Q: An arginine on a helix marks this site on a Holliday junction resolvase from Bacillota. The target sequence is: MTVKNKKTPQQIGKASKRKGARFELEIAHYLQAHGYPSAHRTAQHCGKTGDACDVEGIEGLHVECKHVEKLNLYGAYHQAVRDSSANGNGNIPVVIHKRNREETLVTLSLDNFIQIYSASKSGGQKGDL

The starting antibody Fv is: VH: EVQLVQSGAEVKKPGESLKISCKGSGYFSSQDLMGWVRQMPGKGLEWMGDILMHYGDPYYSEKFKVQVTISADKSISTAYLQWSSLKASDTAMYYCARLPGAGIGVFQYWGQGTLVTVSS VL: DIVMTQTPLSLSVTPGQPASISCRSSQSLVRSDGKTKLHWYLQKPGQSPQLLIYEASKRFEGVPDRFSGSGSGTDFTLKISRVEAEDVGVYYCMQYLQLPPTFGQGTKVEIK

Backbone model:
């Protein structure tokens, strides 16, 4: 039986907000190291807006970041879809997420995954000659 | 051309339930939103909420969150706005509006409106 | 919520004369990518709203070039260079920078 944390709702809220901000920075730094030097947290440069993604500087993607132990995955994904639609730039909505002591995962629709995967195979074959 | 066709005018009494509809022509993508906008007699436009048509996932403005239910049936490209118990203050014109998922990020197609009159 | 304030609330214009409608937002409508999420709608008498201008200055397809939008940040203007009879109606500015989307109060334009 797991004993619940005795923190107050306010202490839990602060810890969760700080954890989310750190995770966004981690993802931004990861992307910088993997060929996206412009990647950065959206909140670093201006007030976060309702349709803004969490991490900018990766072309074609609308990135939402979640570092929580119990993720409402479809809720998070629908938020990413709604925000991407309101942006009006056609960016692919993705949720980058993890739990403590677990590997970071990316969730996107199957249709968008296949579209990306197919493009990667064509580009790799043709671009290497 | 995209068309949104709404259900006809309604005359109701306080306490009655009501469900009005908005049917779109063409297919809605997984990123399409259908919004609902209220216009009280002689007043301006108020956004009530919207729904991701493909997923049936609504979002509500705080003002309307407990007053109405927004739902969709994607198999017939139809969104719904629903009251469990109407009040006289619900008398208004109700518009649906579509934001295309691969569009310009704006509610650009509008239905003809459904007039709802609630009176004793 | 972002508050949108329109002035004037009513205009009476001689046909062929210009008209100008102001819209002010309670905070900047410029998104981090530089797009301005301010839009203009016209509701003609007895009709549903129709999109005129999006992203502050871009005319929607089919909108006559006598309509122009300008502004950035918090202050925006819709101009009609020569008002025609079919331009009568109520003009709304609307922000969709963040949820909930919000409208101005509307500006009624009439021909005198």
């Amino acid at each position: 039986m797991t004993v619940k944390n005795k923190k107050t709702p306010q202490q839990i809220g602060k810890a969760s907000k700080r954890k989310g901000a750190r995770f966004e920075l981690e993802i931004a730094h990861y992307l910088q190291a993997h060929g996206y030097p412009s990647a950065h947290r959206t909140a670093q440069h201006c007030g976060k807006t309702g349709d803004a993604c969490d991490v900018e500087g990766i072309e074609g993607l609308h990135v939402e970041c979640k570092h929580v132990e119990k993720l409402n995955l479809y809720g998070a994904y629908h938020q990413a879809v709604r925000d991407s639609s309101a942006n009006g730039n056609g960016n692919i909505p993705v949720v980058i997420h993890k739990r403590n002591r677990e590997e970071t995962l990316v969730t996107l629709s199957l249709d968008n995954f296949i579209q990306i995967y197919s493009a990667s195979k064509s580009g790799g074959q043709k671009g290497d000659l | 051309e995209v068309q949104l066709v709404q259900s006809g005018a309604e005359v109701k009494k306080p306490g009655e339930s009501l469900k009005i509809s908005c049917k779109g022509s063409g297919y809605f993508s997984s990123q399409d939103l259908m919004g609902w906008v209220r216009q009280m007699p002689g007043k301006g436009l108020e956004w009530m909420g919207d729904i991701l048509m493909h997923y049936g996932d609504p979002y509500y403005s705080e003002k309307f969150k407990v007053q109405v239910t927004i739902s969709a049936d994607k198999s017939i490209s139809t969104a719904y706005l629903q009251w469990s118990s109407l009040k006289a203050s619900d008398t208004a014109m109700y518009y649906c509006a579509r934001l295309p998922g691969a569009g310009i990020g704006v509610f650009q197609y509008w239905g003809q409106g459904t007039l709802v009159t609630v009176s004793s | 919520d972002i508050v949108m304030t329109q002035t004037p609330l009513s205009l009476s214009v001689t046909p062929g004369q210009p008209a100008s409608i102001s819209c002010r937002s309670s905070q900047s409508l410029v998104r981090s990518d530089g797009k301005t999420k301010l839009h203009w709608y016209l509701q003609k008498p007895g009709q549903s709203p129709q999109l005129l201008i999006y992203e502050a200055s871009k005319r929607f397809e089919g909108v006559p070039d006598r309509f122009s939008g300008s502004g950035s940040g918090t202050d925006f203007t819709l101009k009609i260079s020569r008002v025609e009879a079919e331009d009568v109606g109520v003009y709304y500015c609307m922000q969709y920078l963040q949820l909930p989307p919000t409208f101005g109060q509307g500006t009624k334009v009439e021909i005198k």

How do they meet?

A: All structures and binding effects here are computed predictions, not measurements. Numbering runs sequentially along each chain.

That arginine, target Arg82, forms a salt bridge with heavy-chain Asp50 and lies against heavy-chain Leu33, Leu52 and Tyr59. The heavy chain also covers His78, Val81 and Ser85 along the helix, while the light chain reaches Ala86, Asn87 and the target's loop residues Asp51 and Glu56.

Q: True or false: heavy-chain L52E and Y59E would cost some binding.

A: True, the predicted loss is large. In CDR-H2, Leu52 covers target His78, Val81 and Arg82, and Tyr59 flanks Arg82. The variant has no reliable pose, but glutamates probably sacrifice packing that attraction to arginine cannot replace.

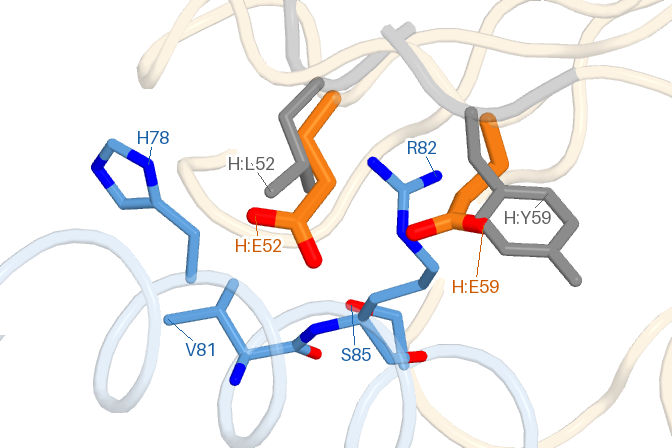
Heavy-chain L52E and Y59E overlaid on the earlier pose, with old side chains gray, new ones orange, and target His78, Val81 and Arg82 blue. Only one of the repeated predictions is pictured each time, with dashes for its possible hydrogen bonds; some don't hold up in repeat predictions, and the text doesn't count them.

Q: Do heavy-chain Y55T and light-chain R31N raise, lower or preserve binding?

A: They lower predicted binding sharply. Tyr55 rests on target His78 and Val81, while Arg31 pairs with target Asp51 and hydrogen-bonds to Asn87. Shorter replacements may not reach, though their placement is uncertain.

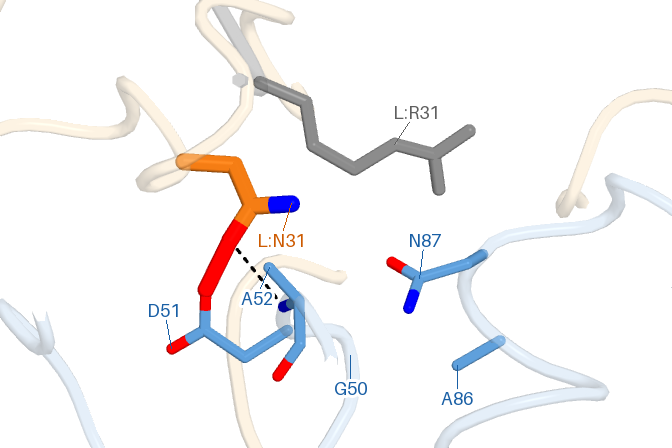
Light-chain R31N near target Asp51 and Asn87.

Q: Briefly: heavy-chain S30G plus L33G, and binding?

A: Impaired, in the prediction. In CDR-H1, Ser30 only grazes target Val81, whereas Leu33 lies against Arg82. No dependable pose emerges; glycines may remove packing and loosen the loop.

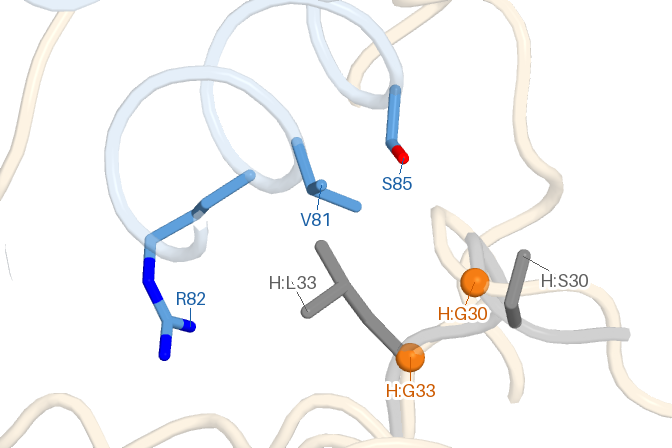
Heavy-chain S30G and L33G overlaid on the earlier pose, near target Val81 and Arg82.

Q: Is the binder improved by heavy-chain Y55F and G101Y?

A: It appears not; predicted binding worsens greatly, leaving the pose unsettled. Phenylalanine keeps the ring that meets target His78 and Val81 but lacks the hydroxyl. In CDR-H3, tyrosine may crowd the spot where Gly101 skims target Ser85. Either mutation could be responsible.

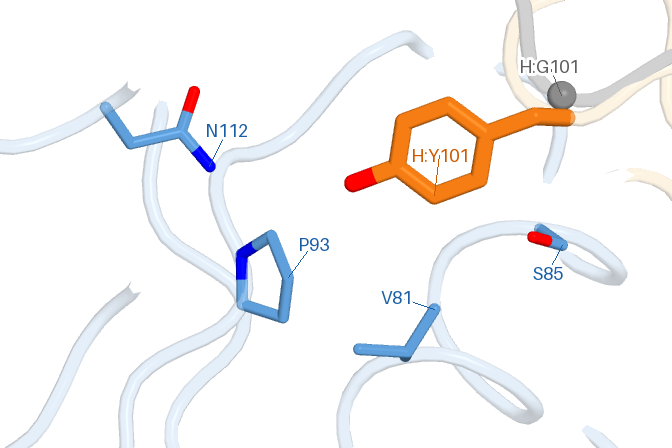
Heavy-chain G101Y near target Val81, Ser85 and Pro93.

Q: Do light-chain R31G and S32L bring stronger binding than the starting design's?

A: No, modelled binding weakens. In CDR-L1, glycine gives up arginine's bonds to target Asp51 and Asn87. Leu32 trades a hydrogen bond with target Glu56 for packing against Thr42, Ala52 and Glu56, apparently poor compensation on this polar surface.

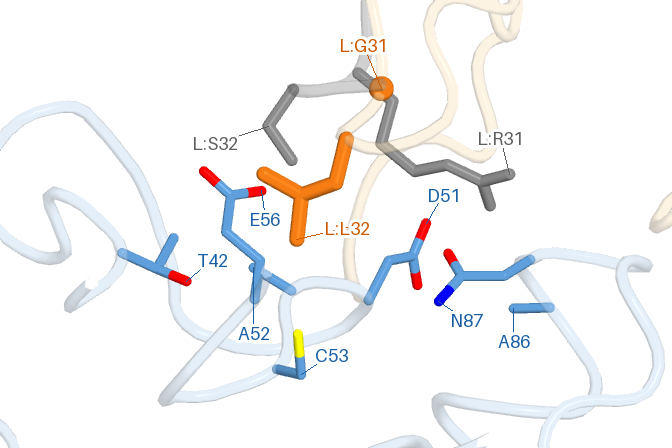
Light-chain R31G and S32L near target Asp51, Glu56 and Asn87.

Q: True or false: heavy-chain D57S and light-chain L99S would cost some binding.

A: False; predicted binding improves, and this variant becomes the current lead. Ser57 keeps aspartate's contacts with target His78, though a backbone bond to Arg82 goes. In CDR-L3, Leu99 hardly reaches Arg82, but Ser99 hydrogen-bonds to both it and target Asp51, and light-chain Tyr96 also gains a bond to Arg82. This polar network may explain the gain, although neither mutation is tested alone.

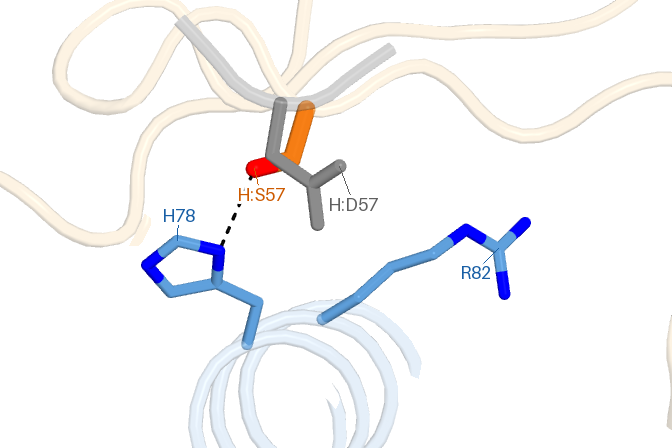
Heavy-chain D57S near target His78 and Arg82.

Q: Do heavy-chain G105S and light-chain Y96L raise, lower or preserve binding?

A: They lower expected binding greatly. Gly105 brushes the target from Ser85 to Gly88, and Tyr96 bonds to Arg82 and leans on Ala86. The new pose is unclear, but serine may crowd the helix end, and leucine cannot supply tyrosine's hydrogen bond.

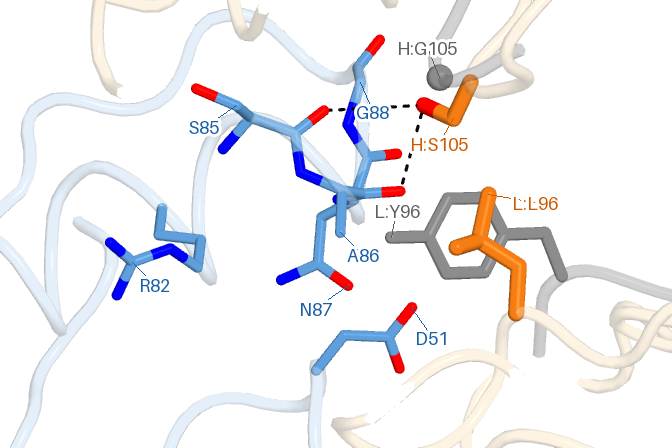
Heavy-chain G105S and light-chain Y96L near target Arg82, Ser85 and Ala86.

Q: Briefly: heavy-chain Q31R plus S57D, and binding?

A: Essentially no predicted effect, so neither is kept. Arg31 retains glutamine's contacts with target Val81 and Ser85, adding hydrogen bonds to Ser84 and the Asn91 backbone. Asp57 meets target His78 much as serine does. The mutations may be neutral or may cancel.

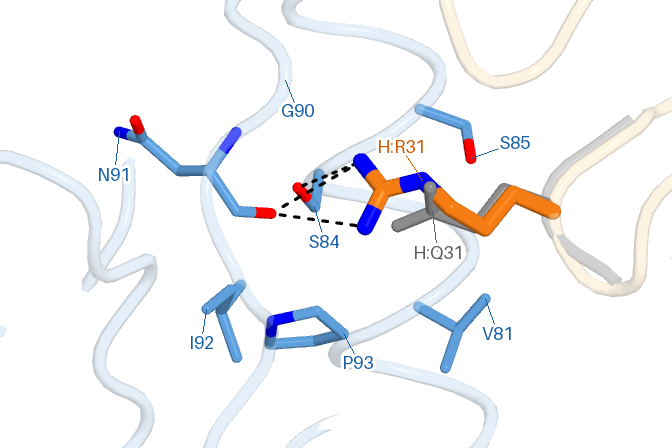
Heavy-chain Q31R near target Val81, Ser84 and Asn91.

Q: Is the binder improved by heavy-chain D50N and L52N?

A: It appears not; computed binding is far worse, with no trustworthy pose. Asn50 lacks the charge that pairs with target Arg82, and Asn52 puts a polar group where leucine covers His78, Val81 and Arg82. Both plausibly hurt.

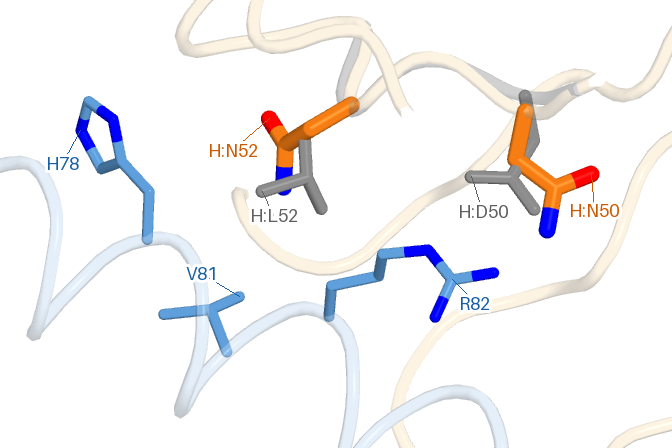
Heavy-chain D50N and L52N overlaid on the earlier pose, near target His78, Val81 and Arg82.

Q: Do heavy-chain Y59F and light-chain Q98L bring stronger binding than the current lead's?

A: No; predicted binding roughly matches, and the current lead stays. Phe59 keeps the packing against target Arg82 and adds His78 and Gln79, suggesting the hydroxyl is dispensable. Leu98 touches target Thr49 instead of Gly50, while other light-chain hydrogen bonds to Asn87 and Asp51 disappear.

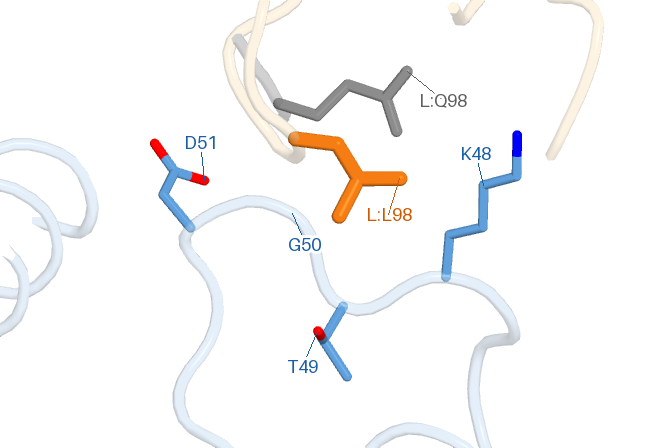
Light-chain Q98L near target Thr49 and Gly50.

Q: True or false: heavy-chain D50Q and L99D would cost some binding.

A: True, much predicted binding is lost. Glutamine cannot keep the salt bridge to target Arg82, and aspartate may bury a charge where leucine meets Ser85. The variant cannot be placed reliably.

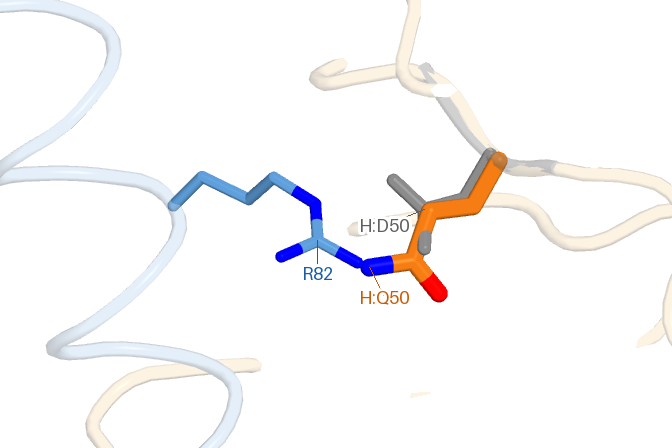
Heavy-chain D50Q overlaid on the earlier pose, near target Arg82.

Q: Do heavy-chain Q31R and light-chain L97Y raise, lower or preserve binding?

A: They raise predicted binding, and both join the current lead. Arg31 gives up packing against target Val81 but again bonds to Ser84, Ser85 and Asn91. Where Leu97 scarcely meets the target loop, Tyr97 lies across Thr49 and Gly50 and hydrogen-bonds to the backbones of Lys48 and Asp51. Gripping exposed backbone probably helps, but the credit cannot be divided.

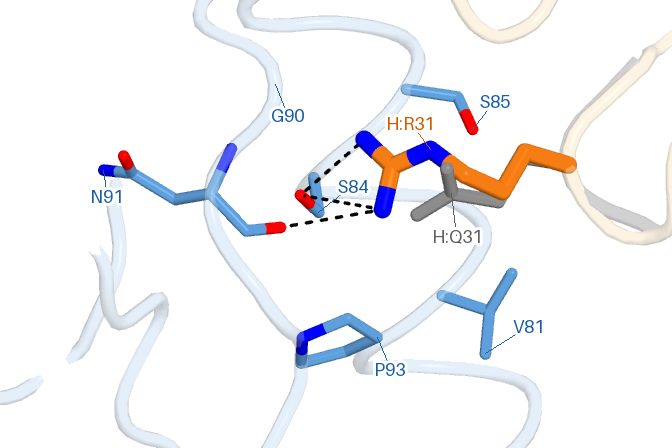
Heavy-chain Q31R near target Ser84, Ser85 and Asn91.

Q: Briefly: heavy-chain D50G plus light-chain R31E, and binding?

A: Severely impaired, by prediction. Gly50 loses the salt bridge to target Arg82. Glu31 only skims target Ala52 and Asn87, where arginine supplies packing and a hydrogen bond, and the acidic residues nearby may repel it.

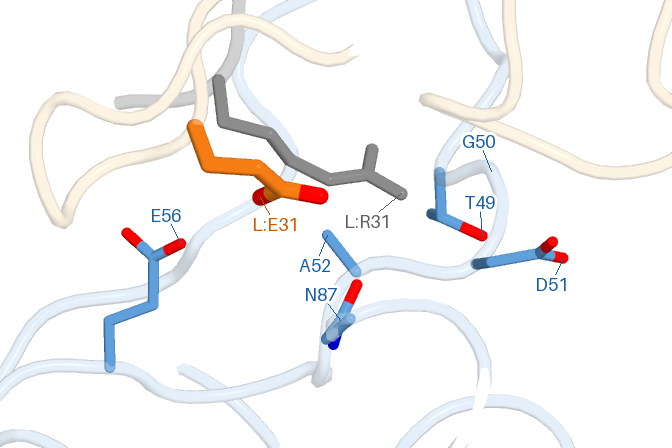
Light-chain R31E near target Asp51, Ala52, Glu56 and Asn87.

Q: Is the binder improved by heavy-chain S57Y and light-chain S32H?

A: It appears not; modelled binding worsens. Tyr57 still touches target His78, and His32 lies against target His45 and Glu56, but the serines' hydrogen bonds to His78 and Glu56 vanish. Bulk seems a poor substitute for them.

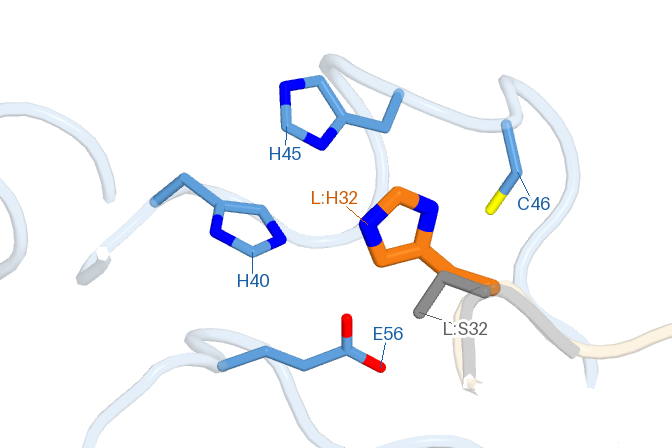
Light-chain S32H near target His45 and Glu56.

Q: Do light-chain K37M and Y97I bring stronger binding than the current lead's?

A: No, predicted binding weakens. Methionine lacks the amino group that bonds to the target's Asn87 backbone, and isoleucine keeps none of tyrosine's steady contacts from Lys48 to Asp51. Both losses may contribute.

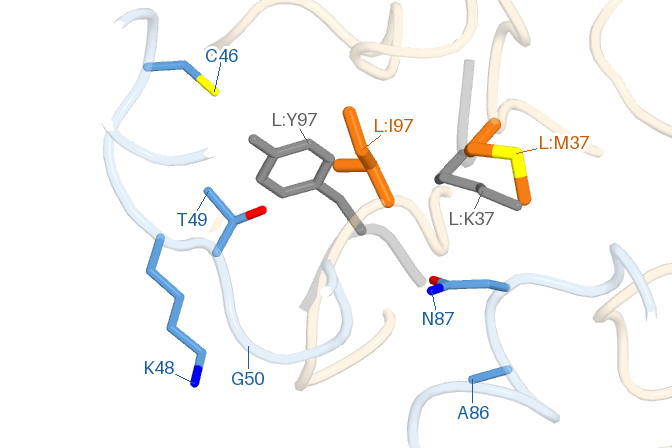
Light-chain K37M and Y97I near target Lys48, Thr49 and Asn87.

Q: True or false: heavy-chain Y55D and light-chain Q98R would cost some binding.

A: True, the computed loss is large, and the pose is unresolved. Aspartate removes the ring resting on target His78, while arginine may fit poorly where glutamine meets target Gly50.

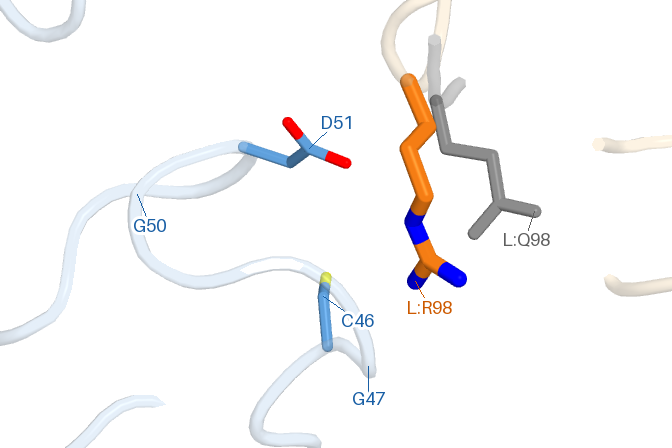
Light-chain Q98R near target Gly50 and Asp51.

Q: Which design is best overall?

A: The one carrying heavy-chain Q31R and D57S with light-chain L97Y and L99S. Its predicted binding is far better than the starting design's, with moderate confidence in the interface. Its sequence is: VH: EVQLVQSGAEVKKPGESLKISCKGSGYFSSRDLMGWVRQMPGKGLEWMGDILMHYGSPYYSEKFKVQVTISADKSISTAYLQWSSLKASDTAMYYCARLPGAGIGVFQYWGQGTLVTVSS VL: DIVMTQTPLSLSVTPGQPASISCRSSQSLVRSDGKTKLHWYLQKPGQSPQLLIYEASKRFEGVPDRFSGSGSGTDFTLKISRVEAEDVGVYYCMQYYQSPPTFGQGTKVEIK

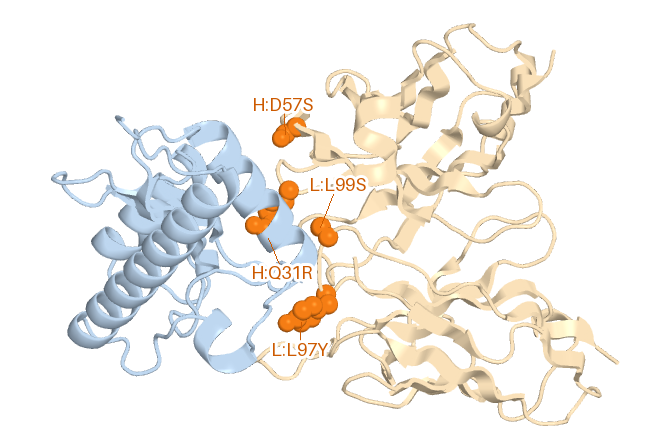
The final complex, with the target pale blue, the binder pale orange and side chains that differ from the start as orange spheres.

Q: What does this target want from a binder?

A: The predictions favor surrounding target Arg82 with a negative charge at heavy-chain Asp50, nonpolar packing from heavy-chain Leu33 and Leu52, an aromatic ring at heavy-chain position 59, and hydrogen bonds from light-chain Tyr96 and Ser99. Along the helix, they favor heavy-chain Tyr55 and a small polar residue at 57 against His78, with heavy-chain Leu99 and Arg31 near Ser85.

Elsewhere, they favor light-chain Tyr97 across the target's Lys48 to Asp51 loop, and hydrogen-bond donors at light-chain Arg31, Ser32 and Lys37 for Asn87 and Glu56.

They disfavor neutralizing heavy-chain Asp50, putting acids in the packing positions, enlarging heavy-chain Gly101 or Gly105, and replacing light-chain Arg31. Because the mutations come in pairs, each single-position preference remains an inference.